Editing a nanobody against a bacterial acylphosphatase

Target, a bacterial acylphosphatase: MQSNESRRCSVSDARLHAVVHGVVQGVNFRYFTVRLAQRLNLTGWVRNLGYDKVETVAEGPRDALNAFLEELRIGPSSARVTRVDVEWQKPTHEFSDFRVTYEEW

Starting binder, a nanobody (VHH): EVQLVESGGGLVQPGRSLTLSCAASGFTVSGYLFGWYRQAPGKQRELVAAIFRRTTYYADSVKGRFTISRDNAKNSIYLQMNSLRPEDTALYYCAADDIDNYDEEYWGQGTQVTVSS

This is the structural model for those sequences.
């Protein structure tokens, strides 16, 4: 049971970098990702990568990022996710919203 | 036509429990992402708990006390609220999003929860 008041002093954000592989383009995957992130109050971005991947970076509470990641492993109903490569990073707090990006970087 | 109807709010003493219900019509709950949100006077609306297809999320302030659940047979989402505190006093809203349609967001009317001695 998580009823300890002292926990509120130590919670910190995390940063998730994920690359989703599979039939994940042309199936509204980026759209799904933006909506999911907004519901979880995450900041960051999502983009297509090559022909068979979607790449995302998200920042926020670790538990929210865990829920985000688990939904990415499933994707929207037309997607077929075969693998998700995951890297946990130190948050930079550089983002103010969550959006689709077309940045080459 | 999509409709969400919340119920189960009320006035309770601190330490007691309430169960909120969100009955859905016009769609099946298994195809949607659901959240319970709350808004206290003078505060911004905040996400309290969410239920996705295989995962749940809880805000730190309610973790261990609140449980969100889905009942596909009754086409409903529930929020079990235990060990209620005065700080939980708020108007509670159920919201649903179609996982395949960016523009379809649905909200209920809200049900008031008041925790007071």
């Amino acid at each position: 049971m998580q009823s300890n008041e002292s926990r509120r002093c130590s919670v910190s954000d995390a940063r998730l970098h994920a690359v989703v592989h599979g039939v994940v383009q042309g199936v509204n995957f980026r759209y799904f990702t933006v909506r999911l992130a907004q519901r979880l109050n995450l900041t960051g971005w999502v983009r297509n990568l090559g022909y068979d991947k979607v790449e995302t970076v998200a920042e926020g509470p670790r538990d929210a990022l865990n829920a985000f990641l688990e939904e990415l492993r499933i994707g929207p109903s037309s997607a077929r996710v075969t693998r998700v490569d995951v890297e946990w990073q130190k948050p930079t707090h550089e983002f103010s919203d969550f959006r689709v990006t077309y940045e080459e970087w | 036509e999509v409709q969400l109807v919340e119920s189960g709010g009320g006035l309770v003493q601190p330490g007691r429990s309430l169960t909120l219900s969100c009955a859905a019509s016009g769609f099946t709950v298994s195809g949607y992402l659901f959240g319970w949100y709350r808004q206290a006077p003078g505060k911004q609306r905040e996400l309290v708990a969410a239920i996705f297809r295989r995962t749940t999320y809880y805000a730190d302030s309610v973790k261990g006390r609140f449980t969100i659940s889905r009942d596909n047979a009754k086409n409903s989402i529930y929020l079990q609220m235990n060990s209620l505190r005065p700080e939980d006093t708020a108007l509670y809203y159920c919201a649903a999003d179609d996982i395949d349609n960016y523009d379809e967001e649905y909200w209920g009317q809200g049900t008031q929860v008041t925790v007071s001695s």

The site lay mainly on two helical stretches of the target. One carried the hydrophobic Tyr31, Phe32, Leu36 and Leu40 alongside the positively charged Arg35 and Arg39. The other carried the acidic Asp63, Glu70 and Glu71 among Ala64, Ala67 and Ile74, and led into a loop at Gly75 to Ser77. The starting nanobody met the acidic stretch chiefly with its CDR2 loop and the arginines chiefly with CDR3.

Residues are numbered sequentially along each chain, without an antibody numbering scheme. All structures were computed, and every statement about binding rests on a prediction for the interface, with nothing measured. Each step edited the current lead, meaning the best design so far, and was compared with it.

Step 1. L33F in CDR1 and T55Y in CDR2 together scored far below the starting design. Binder Leu33 had only grazed target Leu36 and Glu71, while binder Thr55 had rested against target Glu70. The edited nanobody could not be placed reliably, so there were no new contacts to interpret, and this step alone could not separate the edits.

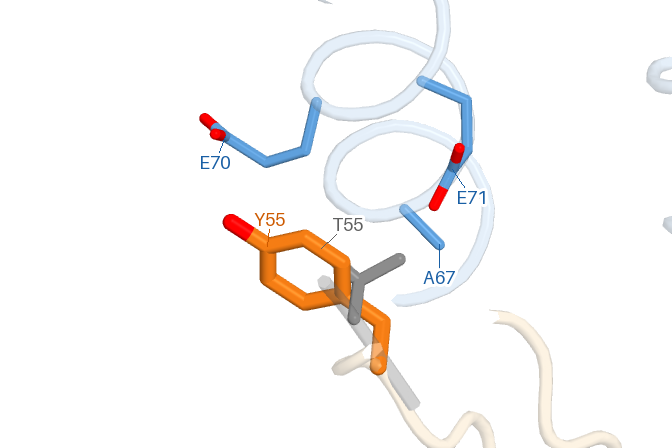
T55Y near target Ala67, Glu70 and Glu71, with the old side chain gray, the new one orange and target residues blue. Dashes in these pictures mark polar contacts in a single prediction; the text follows the consensus of the predictions, so the two can differ.

Step 2. Y102R in CDR3 decreased predicted affinity. The tyrosine had lain against target Tyr31 and Arg35, whereas the arginine only brushed Tyr31. Elsewhere, the backbone of binder Asp103 gained a hydrogen bond to target Tyr31, and binder Thr55 left target Glu70. Bringing a positive charge near the target's Arg35 may have been unfavorable.

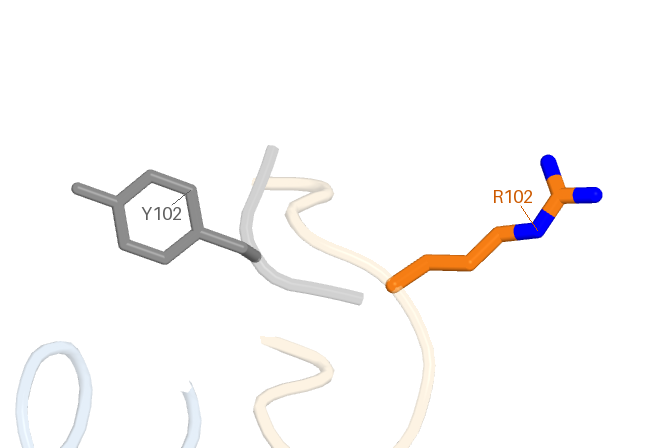
Y102R, with the old binder laid onto the new pose and no target residue close enough to draw.

Step 3. With E105W in CDR3, the nanobody was predicted to bind worse. Binder Glu105 had formed salt bridges with target Arg35 and Arg39. Tryptophan still leaned on Arg39 but could pair with neither charge, and binder Thr55 again lost target Glu70. A larger surface apparently did not make up for the missing carboxylate.

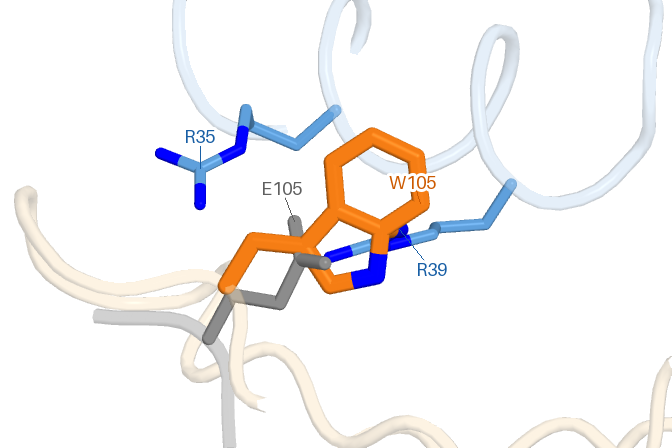
E105W beside target Arg35 and Arg39.

Step 4. L33F alone greatly increased predicted affinity, and this design became the current lead. Where leucine had scarcely reached the target, the phenylalanine ring settled against target Leu36, Arg39 and Leu40. It probably filled space over this largely hydrophobic patch that the smaller side chain had left open. The result also pointed to T55Y as the damaging edit in step 1.

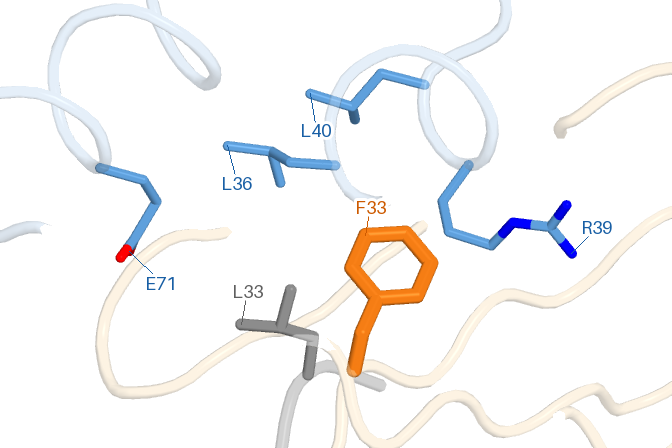
L33F among target Leu36, Arg39, Leu40 and Glu71.

Step 5. The pair Y57H in CDR2 and D97G in CDR3 was strongly disfavored by the calculation. Binder Tyr57 had covered target Leu40, Asp63 and Ala64, of which histidine kept only Leu40. Glycine gave up the salt bridges from binder Asp97 to target Arg35 and Arg39. The pose shifted, and binder Phe52 displaced Phe33 from target Leu36 and Leu40. Either edit could have driven the decline.

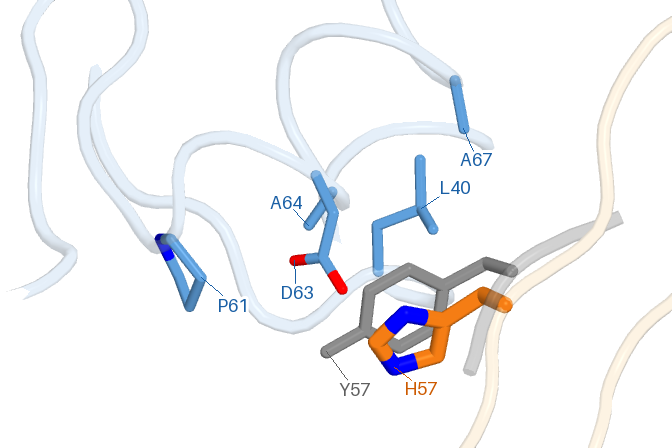
Y57H with target Leu40, Pro61, Asp63, Ala64 and Ala67.

Step 6. E105D left predicted affinity about the same and was not kept. The shorter aspartate preserved the salt bridge to target Arg39 and also lay against that side chain. Taken with step 3, this suggested that negative charge mattered more here than length.

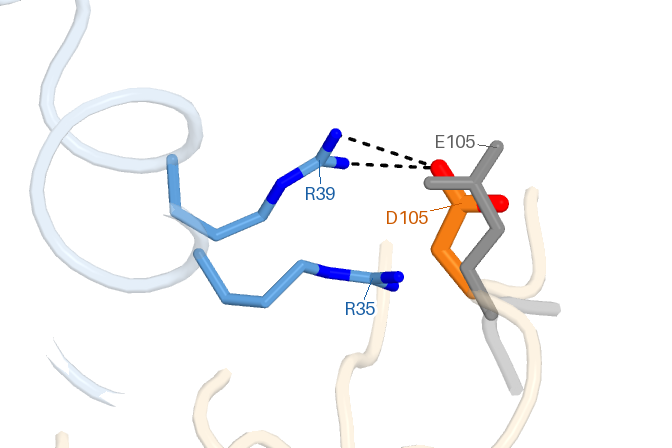
E105D beside target Arg35 and Arg39.

Step 7. T55R with Y57W, both in CDR2, was predicted to bind much more weakly. In the current lead, binder Thr55 sat against target Ala67, Glu70 and Glu71 and hydrogen-bonded to Glu71, while binder Tyr57 covered the adjoining patch. The variant gave no dependable pose. Arginine might seem suited to the nearby glutamates, but both edits added bulk, and crowding against the helix was a possible cause.

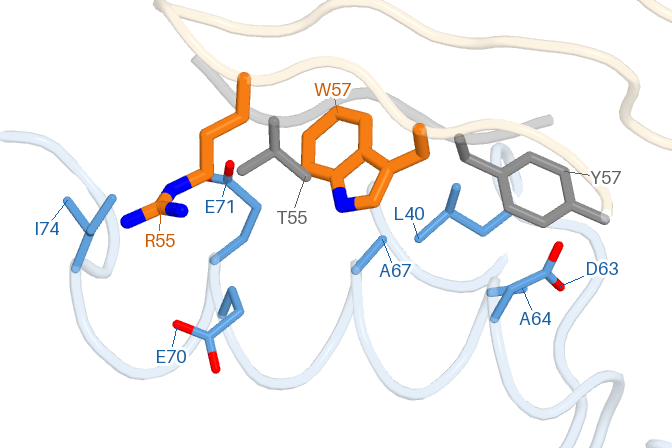
Y57W and T55R with target Leu40, Asp63, Ala64, Ala67, Glu70, Glu71 and Ile74.

Step 8. Y57N sharply decreased predicted affinity. Asparagine stayed in contact with target Leu40 and Ala64 and added a hydrogen bond to the Ala64 backbone, but lost target Asp63. Gains elsewhere, including binder Phe52 against target Leu36, did not compensate. The broad tyrosine ring seemed to be worth more than a new hydrogen bond from a small polar group.

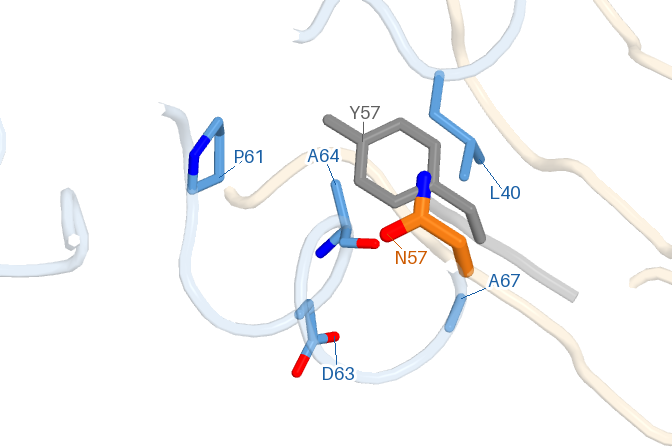
Y57N near target Leu40, Pro61, Asp63, Ala64 and Ala67.

Step 9. Combining Y57N and E105D gave a design that scored far below the current lead. Each side chain behaved as it had alone: binder Asn57 bonded to the backbone of target Ala64, and binder Asp105 paired with target Arg39. Binder Thr55 also slipped off target Ala67. Given steps 6 and 8, the loss most likely came from Y57N.

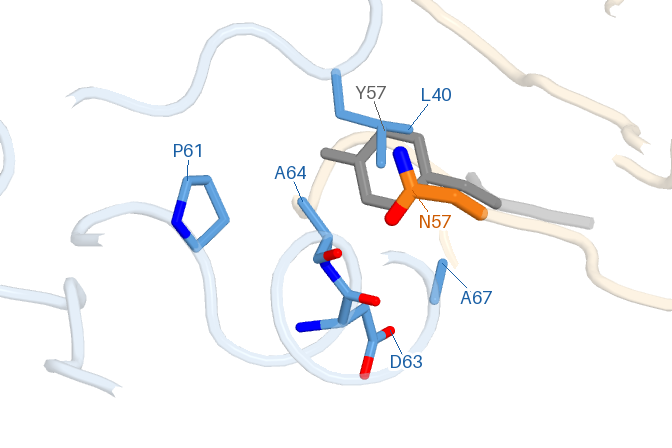
Y57N in the double edit, with target Leu40, Pro61, Asp63, Ala64 and Ala67.

Step 10. F33E together with T55N was predicted to bind far worse. The edits removed the ring that lay on target Leu36, Arg39 and Leu40 and the threonine that bonded to target Glu71, and no trustworthy pose emerged. Burying a carboxylate against leucines would plausibly be costly even with an arginine nearby, though F33E was not tested alone.

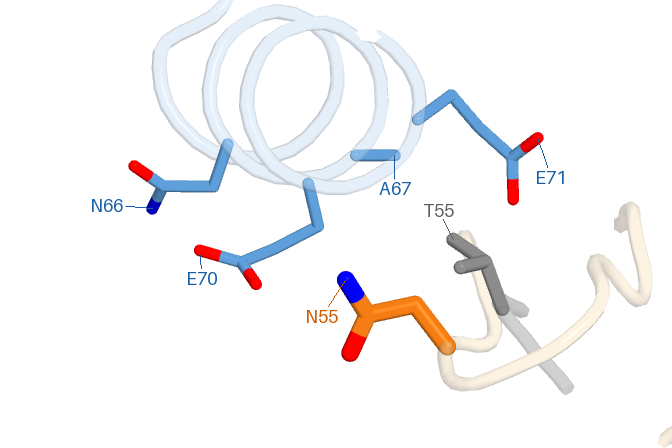
T55N near target Asn66, Ala67, Glu70 and Glu71.

Step 11. With R53Y in CDR2 and D100Y in CDR3, predicted affinity decreased steeply. Binder Arg53 had contacted target Phe32 and Ile74, formed a salt bridge with Glu71 and hydrogen-bonded to the Gly75 backbone. Its replacement merely skimmed Glu71. Binder Tyr100 reached target Phe32 and bonded to Glu71, but traded the aspartate's side-chain hydrogen bonds with target Ser77 for a bond between backbones. Binder Phe33 also ceded the target leucines to binder Phe52, leaving several possible causes.

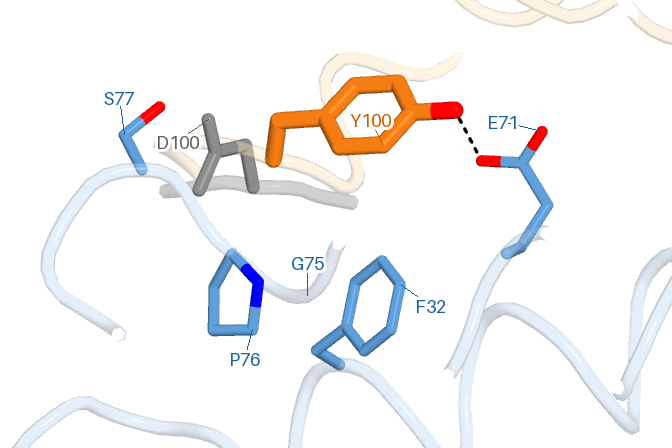
D100Y with target Phe32, Glu71, Gly75, Pro76 and Ser77.

Step 12. The design carrying I99L and D100E in CDR3 was predicted to bind more tightly and became the current lead, with Phe33 retained. Binder Leu99 covered target Phe32, Arg35 and Leu36, as isoleucine had. Binder Glu100 kept the contact with target Pro76 and the hydrogen bonds to Ser77, while its backbone gained a bond to target Asn28. The longer acid may have let the loop sit more comfortably, or leucine may have fitted better. The step could not distinguish these.

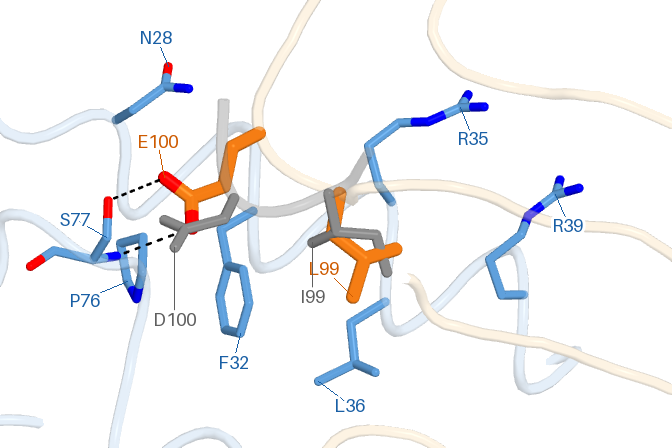
I99L and D100E with target Asn28, Phe32, Arg35, Leu36, Arg39, Pro76 and Ser77.

Step 13. N101K in CDR3 scored about level with the current lead and was set aside. Asparagine had made only glancing contact with target Tyr31, and lysine hydrogen-bonded to that residue through the binder backbone. The new charged group found no steady partner, which may explain the lack of benefit.

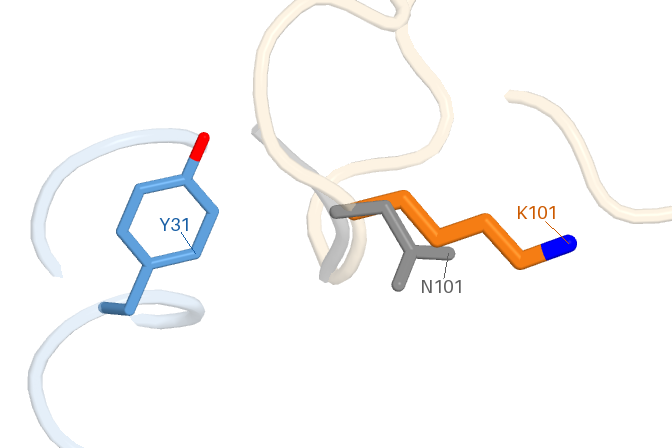
N101K beside target Tyr31.

Step 14. T55S with E100D was heavily disfavored by the calculation. Serine kept target Ala67 and the hydrogen bond to Glu71 but lost its hold on Glu70. Aspartate at binder position 100 still met target Pro76, without the bonds to Asn28 and Ser77. Small trims thus accompanied losses in separate places. Aspartate had bonded to Ser77 in earlier leads, however, so its length alone was not a sufficient explanation.

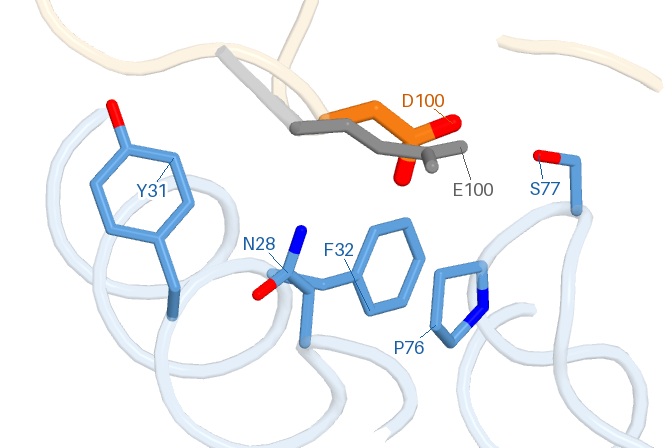
E100D with target Asn28, Tyr31, Phe32, Pro76 and Ser77.

Step 15. D98N and Y102P in CDR3 made no appreciable difference to predicted affinity, and neither was carried forward. Binder position 98 had no persistent target contact before or after. Proline rested against target Tyr31, which binder Tyr102 hardly reached in this lead, so there was apparently little to lose.

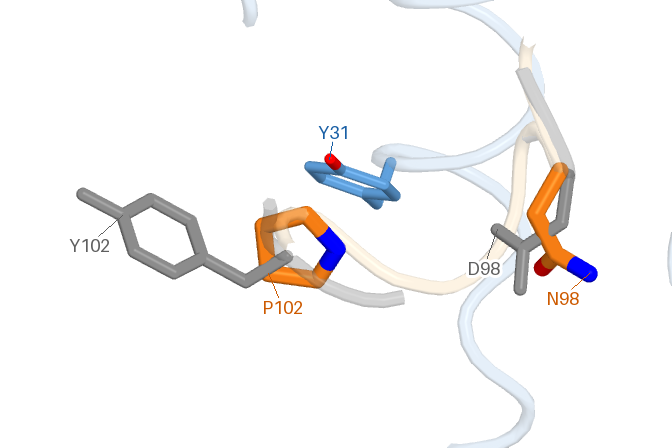
Y102P and D98N with target Tyr31.

Step 16. T28S in CDR1 was predicted to bind about as well as the current lead, which stayed in place. Neither threonine nor serine engaged the target consistently, so removing a methyl group here presumably left the interface undisturbed.

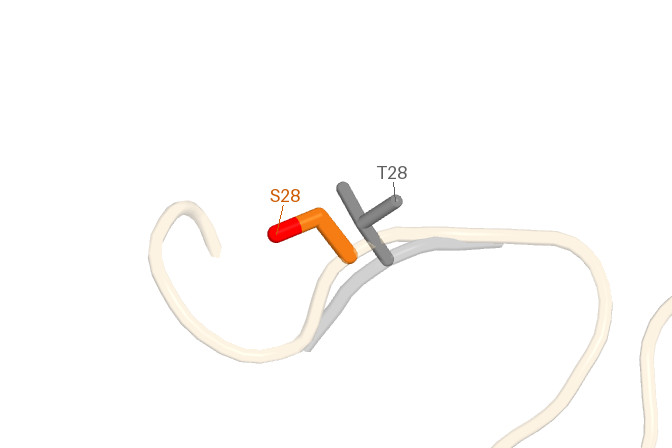
T28S, with no target residue near enough to be drawn.

Step 17. R53H plus R57's substitution for tyrosine, Y57R, scored far below the current lead. Binder Arg53 had linked target Glu71, Ile74 and Gly75, and binder Tyr57 had lain over target Asp63 and Ala64. The variant's placement was too uncertain to read contacts from. Histidine, shorter and mostly neutral, probably could not replace the salt bridge, while position 57 again lost its ring.

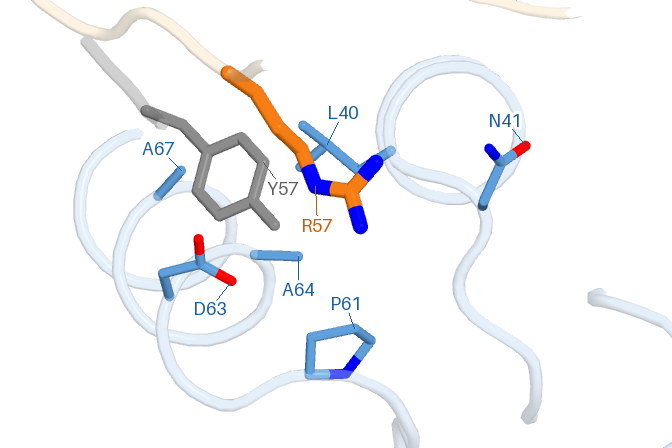
Y57R with target Leu40, Asn41, Pro61, Asp63, Ala64 and Ala67.

Step 18. Y102P alone was neither favored nor disfavored by the calculation and was not adopted. Proline again met target Tyr31. Binder Tyr37 and Trp107 gained contacts with target Arg39, and binder Asp60 bonded to target Ser12. The contacts did not explain why these additions brought no gain. The tolerance of proline, although in a later lead, suggested that step 2 reflected the arrival of arginine more than the loss of tyrosine.

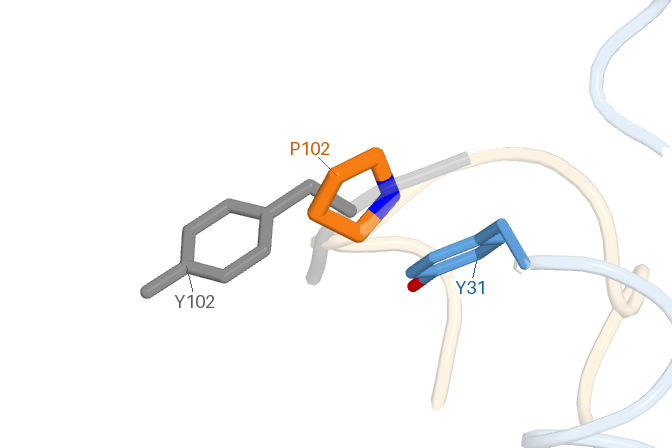
Y102P beside target Tyr31.

Step 19. F52R in CDR2 with E105Y in CDR3 greatly decreased predicted affinity. Binder Phe52 had rested on target Phe32 and Glu71. Arginine left Phe32 and formed a salt bridge with Glu71, while binder Arg53 lost its own bridge to Glu71 and its bond to target Gly75, as though the adjacent arginines competed. Binder Tyr105 lay against target Arg35 but gave up the salt bridges to Arg35 and Arg39. Both edits may have contributed.

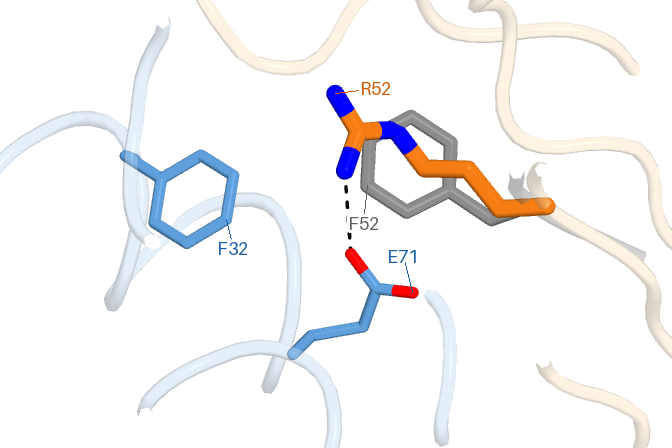
F52R near target Phe32 and Glu71.

The best design overall was the lead from step 12, carrying L33F, I99L and D100E. It was predicted to bind far better than the starting nanobody, and its interface was modelled with confidence.

Final sequence: EVQLVESGGGLVQPGRSLTLSCAASGFTVSGYFFGWYRQAPGKQRELVAAIFRRTTYYADSVKGRFTISRDNAKNSIYLQMNSLRPEDTALYYCAADDLENYDEEYWGQGTQVTVSS

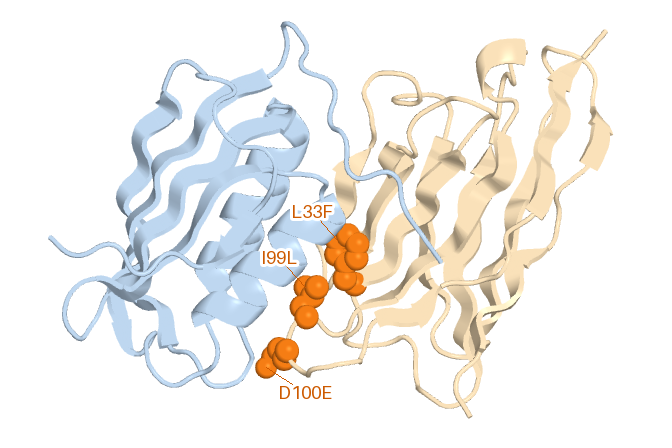
The whole final complex, with the target pale blue, the binder pale orange and the side chains that differ from the start as orange spheres.

The predictions favored a binder that covered the target's hydrophobic patch and matched the charges on either side. The clearest preferences, each isolated by a single edit, were phenylalanine at binder position 33, over target Leu36, Arg39 and Leu40; tyrosine at 57, over target Asp63 and Ala64; and an acid of either length at 105, facing the target arginines.

Other preferences rested on paired edits and were less certain. Binder Phe52 and Leu99 supplied hydrophobic cover for target Phe32, and binder Asp97 paired with target Arg35 and Arg39. Binder Arg53 and the compact, hydroxyl-bearing Thr55 suited the target's acidic helix, while binder Glu100 held the target loop at Ser77.

The calculation disfavored a bulky ring at binder position 55, a small polar residue at 57, arginine at 102 and an aromatic replacement for the acid at 105. Every design that added arginine to CDR2 also scored far lower despite the acidic surface opposite, although each carried a second edit. Binder positions 28, 98 and 101 tolerated the edits tried, as did 102 with proline, but offered no predicted gain.